Designing a helical minibinder against a NifU N-terminal domain

A surface that mixes charged side chains with exposed nonpolar ones poses a problem of balance. A binder must cover the nonpolar groups while offering partners to the charges from which it displaces water. The site considered here, on the NIF system FeS cluster assembly NifU N-terminal domain-containing protein from Cytophagia, is such a surface. All structures and effects on binding described below are computed by a structure prediction model, so they are plausible estimates and not measurements.

The target sequence is: MNERLKSLYQTVILQKSREDKYVGKLNDFSLEFRAYNPMCGDQFDLQILIEDNSFKCLKYSGSGCSISRASAAVLCEHLQGVELDTVRQKVELFLELVDADSDKQPEELTDDENLLAFAAAREFPERKTCADLSWKELLNQLDTLNQS

The starting minibinder, of 68 residues, is: SRRRLIKELKERASELFEEFMALDAYSWEIARENGLPIPEVRRAFRPIEEAFEDEILALNDRAERLEQ

Computed backbone of the complex, before any changes:
Amino acid sequence: MNERLKSLYQTVILQKSREDKYVGKLNDFSLEFRAYNPMCGDQFDLQILIEDNSFKCLKYSGSGCSISRASAAVLCEHLQGVELDTVRQKVELFLELVDADSDKQPEELTDDENLLAFAAAREFPERKTCADLSWKELLNQLDTLNQS
Amino acid sequence: SRRRLIKELKERASELFEEFMALDAYSWEIARENGLPIPEVRRAFRPIEEAFEDEILALNDRAERLEQ
């Protein structure tokens, strides 16, 4: 793991895993889904309110390792206020960021340090399933919405 | 000195981070090698992993405050 990614892990990921700003449940939501990782038992429920063709409010609840908690928090933060048409692009970018098979360096994909920290998952194969958990399930949900 | 203390805090955090990564890898290896339920093994290691994470955060916070 390069020194920049190691530093971002120690600061960004651990800090976001302790943050409670997006922890909880929404009183009103348009989309609710569960992200479950059978390899480690991490489990999160996400609730998203969609208004004006945009993600207006996002919350998550559940339990898991620091990477999966931080990833859910960053998902809620990064997609706040984003139009539905743009959400898929952002989710796909994040999934490429944590993919060790990508031919792009993490810094080619984003300059946002809150996202870059998760590229550490490229060197932690077991942690990739933690890092992408909420985002991968959101992508599945977006595919379902497009089919209806 | 202030500069020396900042360096020592960051070095200590980095040392604990390396130990944390080794512990994490060990917990997965034990579960895999012994055919144990991974969620139960991970749950058993969580308290000590969280203790490492808390100390790493505390050391980096102290270093950051001294840099300000």

On the binder's first helix, F17, F20 and M21 cover target K6, Y9, Q10 and F124, while binder D24, W28 and R32 meet target E126 and R127. The second helix runs from the target loop bearing M39 and C40 to the helical target residues L14 and R18. Each round alters the best design so far, called the parent sequence.

In the first round, E18Q+E53T+D54W is expected to weaken binding greatly. In the parent sequence, binder E18 forms a salt bridge with target K6, and binder E53 and D54 pair with target R18. E53 also lies against target L14 and hydrogen bonds to target S66. The variant cannot be placed reliably on the target. Removing acids opposite basic residues is a plausible cause, although the substitutions cannot be judged separately. None is kept.

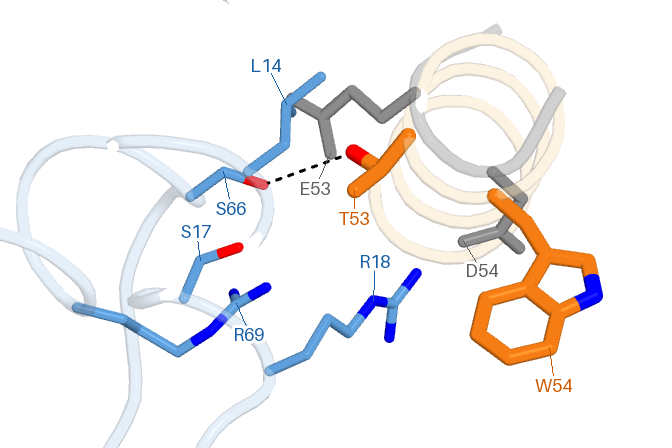
Binder substitutions E53T and D54W near target L14, R18 and S66, with old side chains in gray, new ones in orange and target residues in blue. These views use one predicted model apiece and draw its polar contacts as dashes; the text goes by what most predictions agree on, which may be fewer bonds.

The S14Q+P39I+D54Y variant is predicted to be a far weaker binder than the parent sequence. Beforehand, binder S14 grazes target Q10, binder P39 rests on target C40, and binder D54 pairs with target R18. Afterwards, no dependable arrangement emerges, and the variant is dropped. An aromatic ring again replaces the acid at position 54, which suggests that the charge matters, but a branched isoleucine could also crowd the target loop.

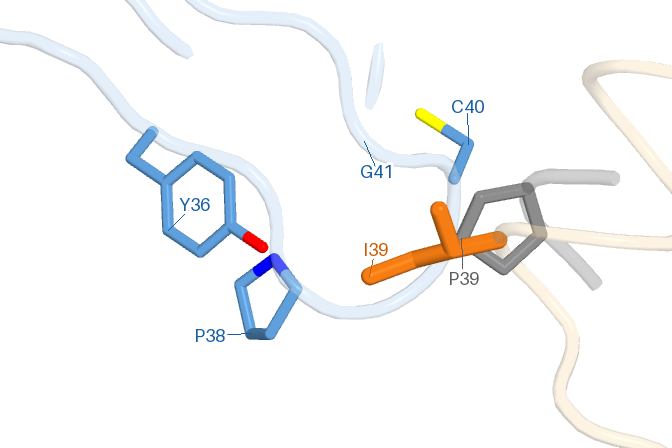
Binder substitution P39I beside target Y36, P38, C40 and G41.

As a variant of the parent sequence, F20Q+D24P is modelled as an about equally effective binder. On the binder's first helix, Q20 replaces ring packing against target Y9 with a hydrogen bond, and adds a backbone hydrogen bond with target R127. Binder P24 trades a salt bridge to R127 for packing against target E126 and R127. Binder M21 gains contact with target Y9, I67 and R127, while the salt bridges from binder R32 to target E126 and binder E53 to target R18 disappear. Gains and losses may cancel, and the parent sequence stays.

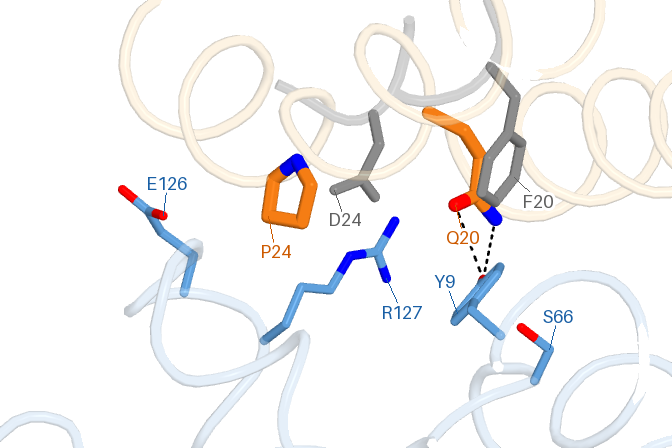
Binder substitutions F20Q and D24P with target Y9, S66, E126 and R127.

The S14N+W28F+P39A variant should, by prediction, bind the target more tightly than the parent sequence. Binder N14 hydrogen bonds to target Q10, which the shorter serine hardly reaches. Binder F28 keeps the contact with target E126, and binder A39 that with target C40, each using a smaller side chain. The new hydrogen bond is an attractive explanation, but its contribution is not isolated. All three substitutions are carried forward.

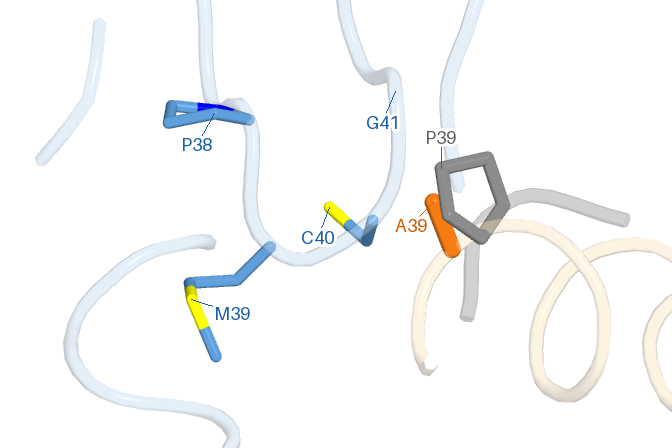
Binder substitution P39A beside target P38, M39, C40 and G41.

Here E53D+I56S+D61A is examined, and predicted binding is greatly diminished by it. In the parent sequence, binder E53 reaches target L14, R18 and S66, binder I56 covers target Q10 and L14, and binder D61 has no lasting contact. The variant finds no convincing position and is discarded. Aspartate preserves charge but shortens reach, and serine removes nonpolar surface, so either could loosen the second helix around target L14.

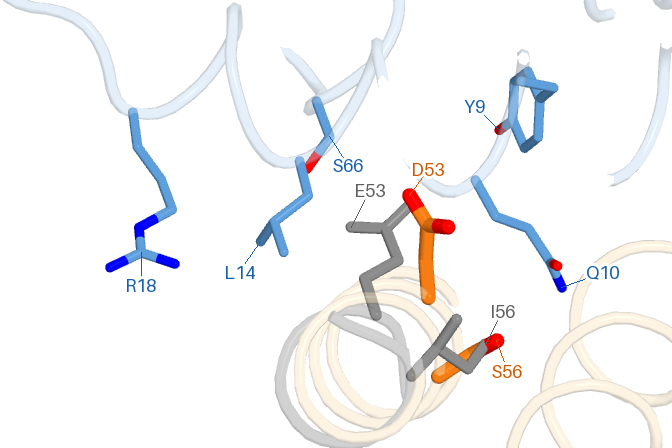
Binder substitutions E53D and I56S near target Q10, L14, R18 and S66.

A13N+I38F is expected to weaken binding sharply. Binder N13 turns a glancing contact with target Q10 into a hydrogen bond, but the neighbouring N14 loses its own bond to that residue. Binder F38 lies against target M39, as the isoleucine does, and binder F28 now joins it. Meanwhile, binder A39 leaves target C40, and binder E50 loses a salt bridge with target R69. Competition for Q10 and extra bulk at the loop may both disturb the fit. Neither substitution is retained.

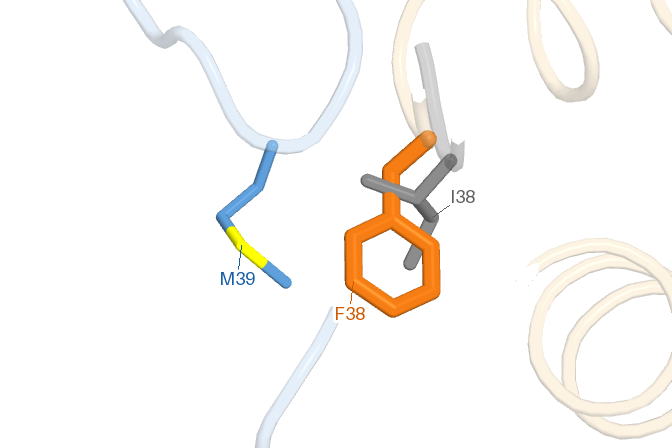
Binder substitution I38F beside target M39.

The F28K+N60Q variant is computed to be a weaker binder than the parent sequence. The binder sits differently, with K28 against target C40, whereas F28 meets target E126. Binder Q60 keeps the hydrogen bond to target Q10 but lacks the asparagine's contact with target T11. Although lysine could in principle pair with E126, no such salt bridge appears. The shifted arrangement makes individual effects hard to assign, and the parent sequence stands.

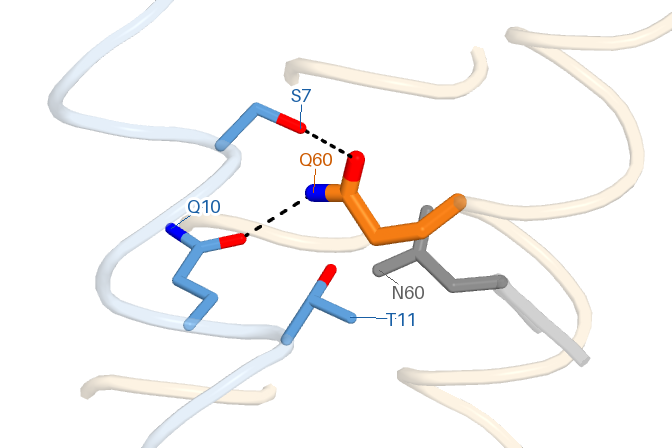
Binder substitution N60Q near target S7, Q10 and T11.

As a variant of the parent sequence, R46Y+E50D is predicted to bind about equally well. Binder R46 forms a salt bridge with target D42 and lies over target G64. Tyrosine offers D42 a hydrogen bond instead and covers both G64 and target C65. Binder D50, shorter than the glutamate, gives up the salt bridge with target R69 and only skims the surface. These salt bridges seem dispensable or compensated, and the variant is not adopted.

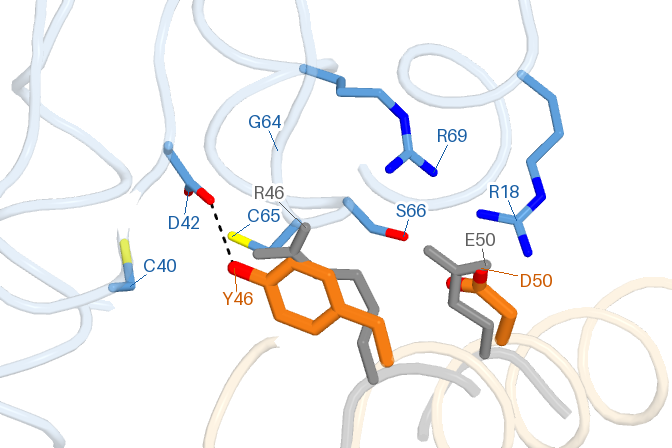
Binder substitutions R46Y and E50D among target D42, G64, C65 and R69.

The E18D+Y26G variant should bind more tightly than the parent sequence, according to the prediction. Binder D18 preserves the salt bridge with target K6 on a shorter side chain, and binder N14 gains contact with the same lysine. Binder position 26 makes no persistent contact as either tyrosine or glycine. A closer fit around K6 is possible, but the contacts explain the gain only in part. Both substitutions enter the parent sequence.

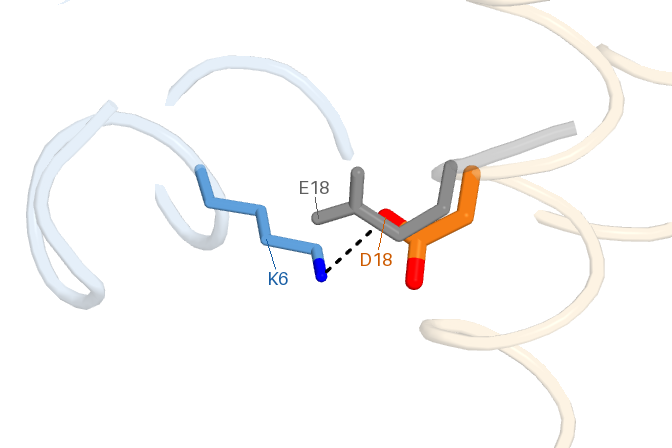
Binder substitution E18D beside target K6.

This round examines F28H+E49I+I56P, which greatly diminishes modelled binding. In the parent sequence, binder F28 meets target E126, binder E49 pairs with target R127, and binder I56 covers target Q10 and L14. The variant has no trustworthy placement and is set aside. Proline lacks the backbone amide hydrogen that a helix uses and may distort the second helix here, although a proline at binder position 24 is tolerated in the third round.

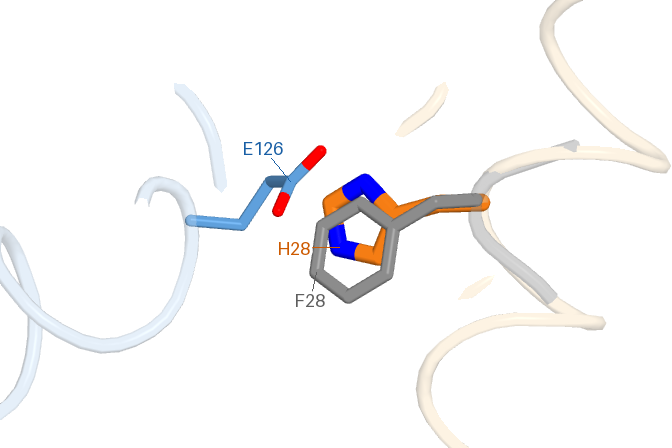
Binder substitution F28H near target E126, with the variant laid onto the earlier design's pose.

R42Q+R46M is expected to improve binding. Binder R42 holds a positive charge close to target R127, whereas the neutral Q42 hydrogen bonds to it. Binder F28 also gains contact with R127. In the current parent sequence, binder R46 only brushes target G64 and C65, and methionine likewise just reaches G64. Relief of charge repulsion is therefore the likelier explanation, though the substitutions are tested only together. Both are carried forward.

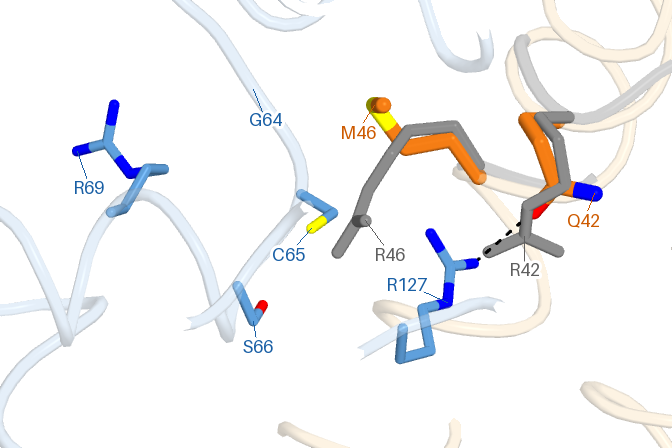
Binder substitutions R42Q and R46M with target G64, C65 and R127.

The K7A+I30F variant is essentially no different from the parent sequence in predicted binding. Both positions lie on the binder's first helix, and neither engages the target steadily before or after substitution, which probably explains the indifference. The parent sequence is unchanged.

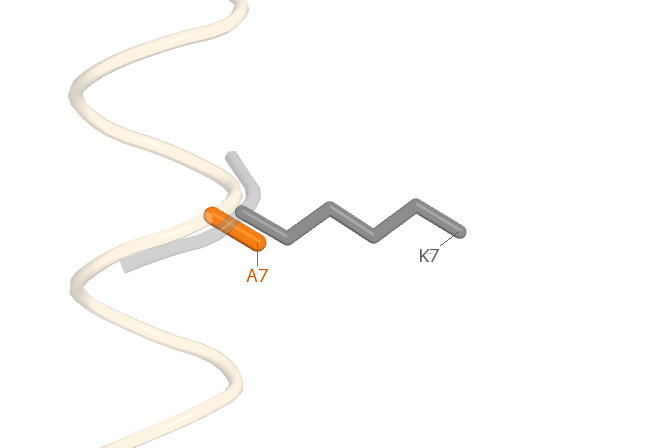
Binder substitution K7A, with no target residue close enough to be drawn.

As a variant of the parent sequence, I48G+E49L+E64S is computed to be a similarly effective binder. Binder position 48 stays clear of the target, and binder S64 loses only the glutamate's faint contact with target Q15. Binder L49 gives up a salt bridge and merely grazes target R127. That loss may be affordable because R127 has other partners in binder D24 and Q42. The substitutions are not kept.

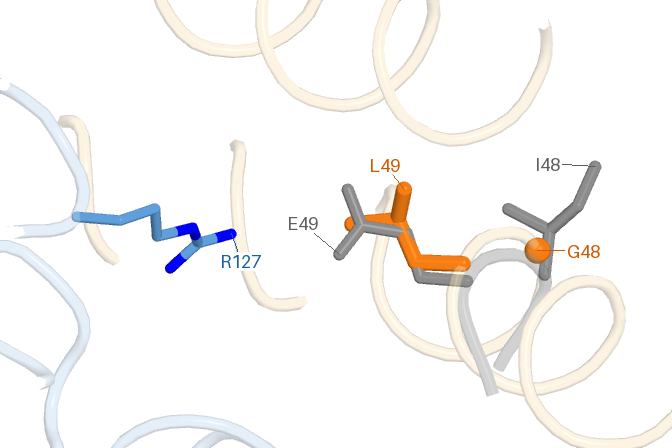
Binder substitutions I48G and E49L with target R127.

The F17N+A39V+M46V variant should, as modelled, bind far less tightly than the parent sequence. Before the change, the ring of binder F17 spans target M1, K6, Y9 and Q10. Binder A39 sits on target C40 and shares a main-chain hydrogen bond with target M39, while binder M46 scarcely reaches target G64. The variant yields no reliable complex and is rejected. Asparagine probably cannot cover the surface that the ring does, and valine, branched like the isoleucine of the second round, may crowd the target loop.

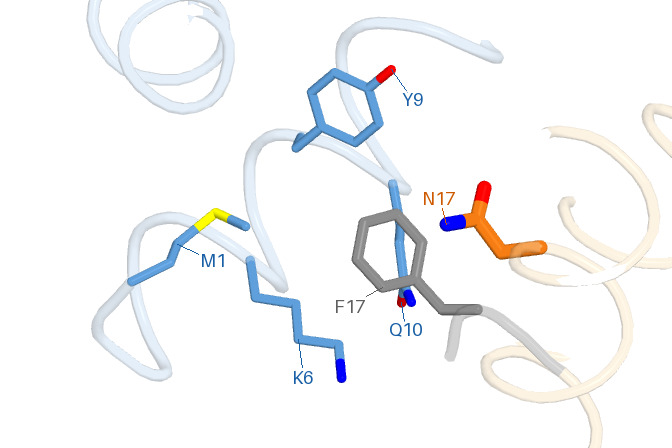
Binder substitution F17N among target M1, K6, Y9 and Q10.

Here A25Q+E64S is examined, and predicted binding is essentially unaffected by it. Binder Q25 reaches target F124, which alanine does not, and binder S64 again drops the marginal contact with target Q15. The added contact appears to bring little, and the parent sequence remains.

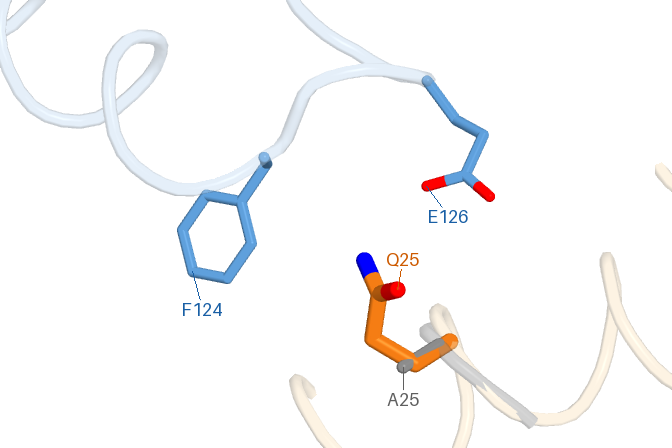
Binder substitution A25Q near target F124 and E126.

F28L+E49L is expected to weaken binding. Binder L28 still meets target E126 but lacks the phenylalanine's contact with target R127. That arginine also loses its salt bridge with binder E49 and its hydrogen bond with binder Q42. Since E49L is tolerated in an earlier combination, the cause may be the missing ring, or the withdrawal of several partners from R127 at once. Neither substitution is kept.

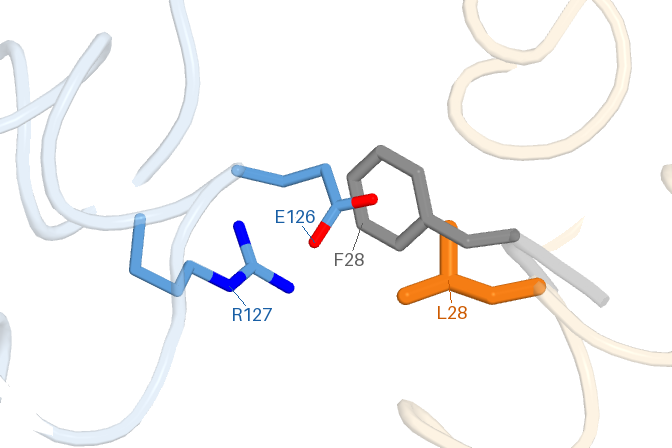
Binder substitution F28L beside target E126 and R127.

The best design overall carries S14N+E18D+Y26G+W28F+P39A+R42Q+R46M. It is predicted to bind far better than the starting minibinder, and its interface is modelled with confidence.

Its sequence is: SRRRLIKELKERANELFDEFMALDAGSFEIARENGLPIAEVQRAFMPIEEAFEDEILALNDRAERLEQ

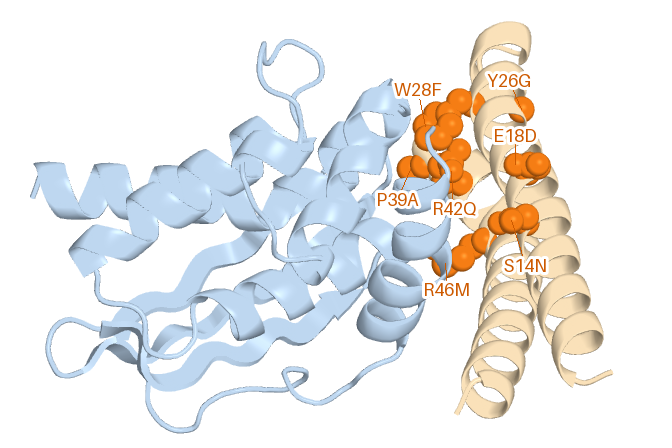
The whole final complex, with the target in pale blue, the binder in pale orange and the side chains that differ from the start as orange spheres.

The predictions favor a binder that combines nonpolar cover with partners for the target's basic residues, though every lesson rests on substitutions made in groups. Aromatic F17 covers the target helix around Y9 and Q10, and aliphatic I56 and L57 cover target L14. Acids at binder positions 53 and 54 face target R18, an aspartate at 18 faces target K6, and asparagines at 14 and 60 hydrogen bond to target Q10. Around target E126 and R127, the favored arrangement has phenylalanine at binder position 28 and neutral glutamine at 42, supported by acids at 24 and 49, each of which appears replaceable in some combinations. The target loop at M39 and C40 is best matched by isoleucine at binder position 38 and a small alanine at 39.

The predictions disfavor variants that strip the acids opposite target R18, put polar residues at binder positions 17 or 56, place proline at 56, or bring larger or newly branched side chains against the loop. They also argue against a positive charge at binder position 42 and against depriving target R127 of several partners together. Binder positions with little or no target contact, such as 7, 30, 48 and 64, appear to leave room for variation.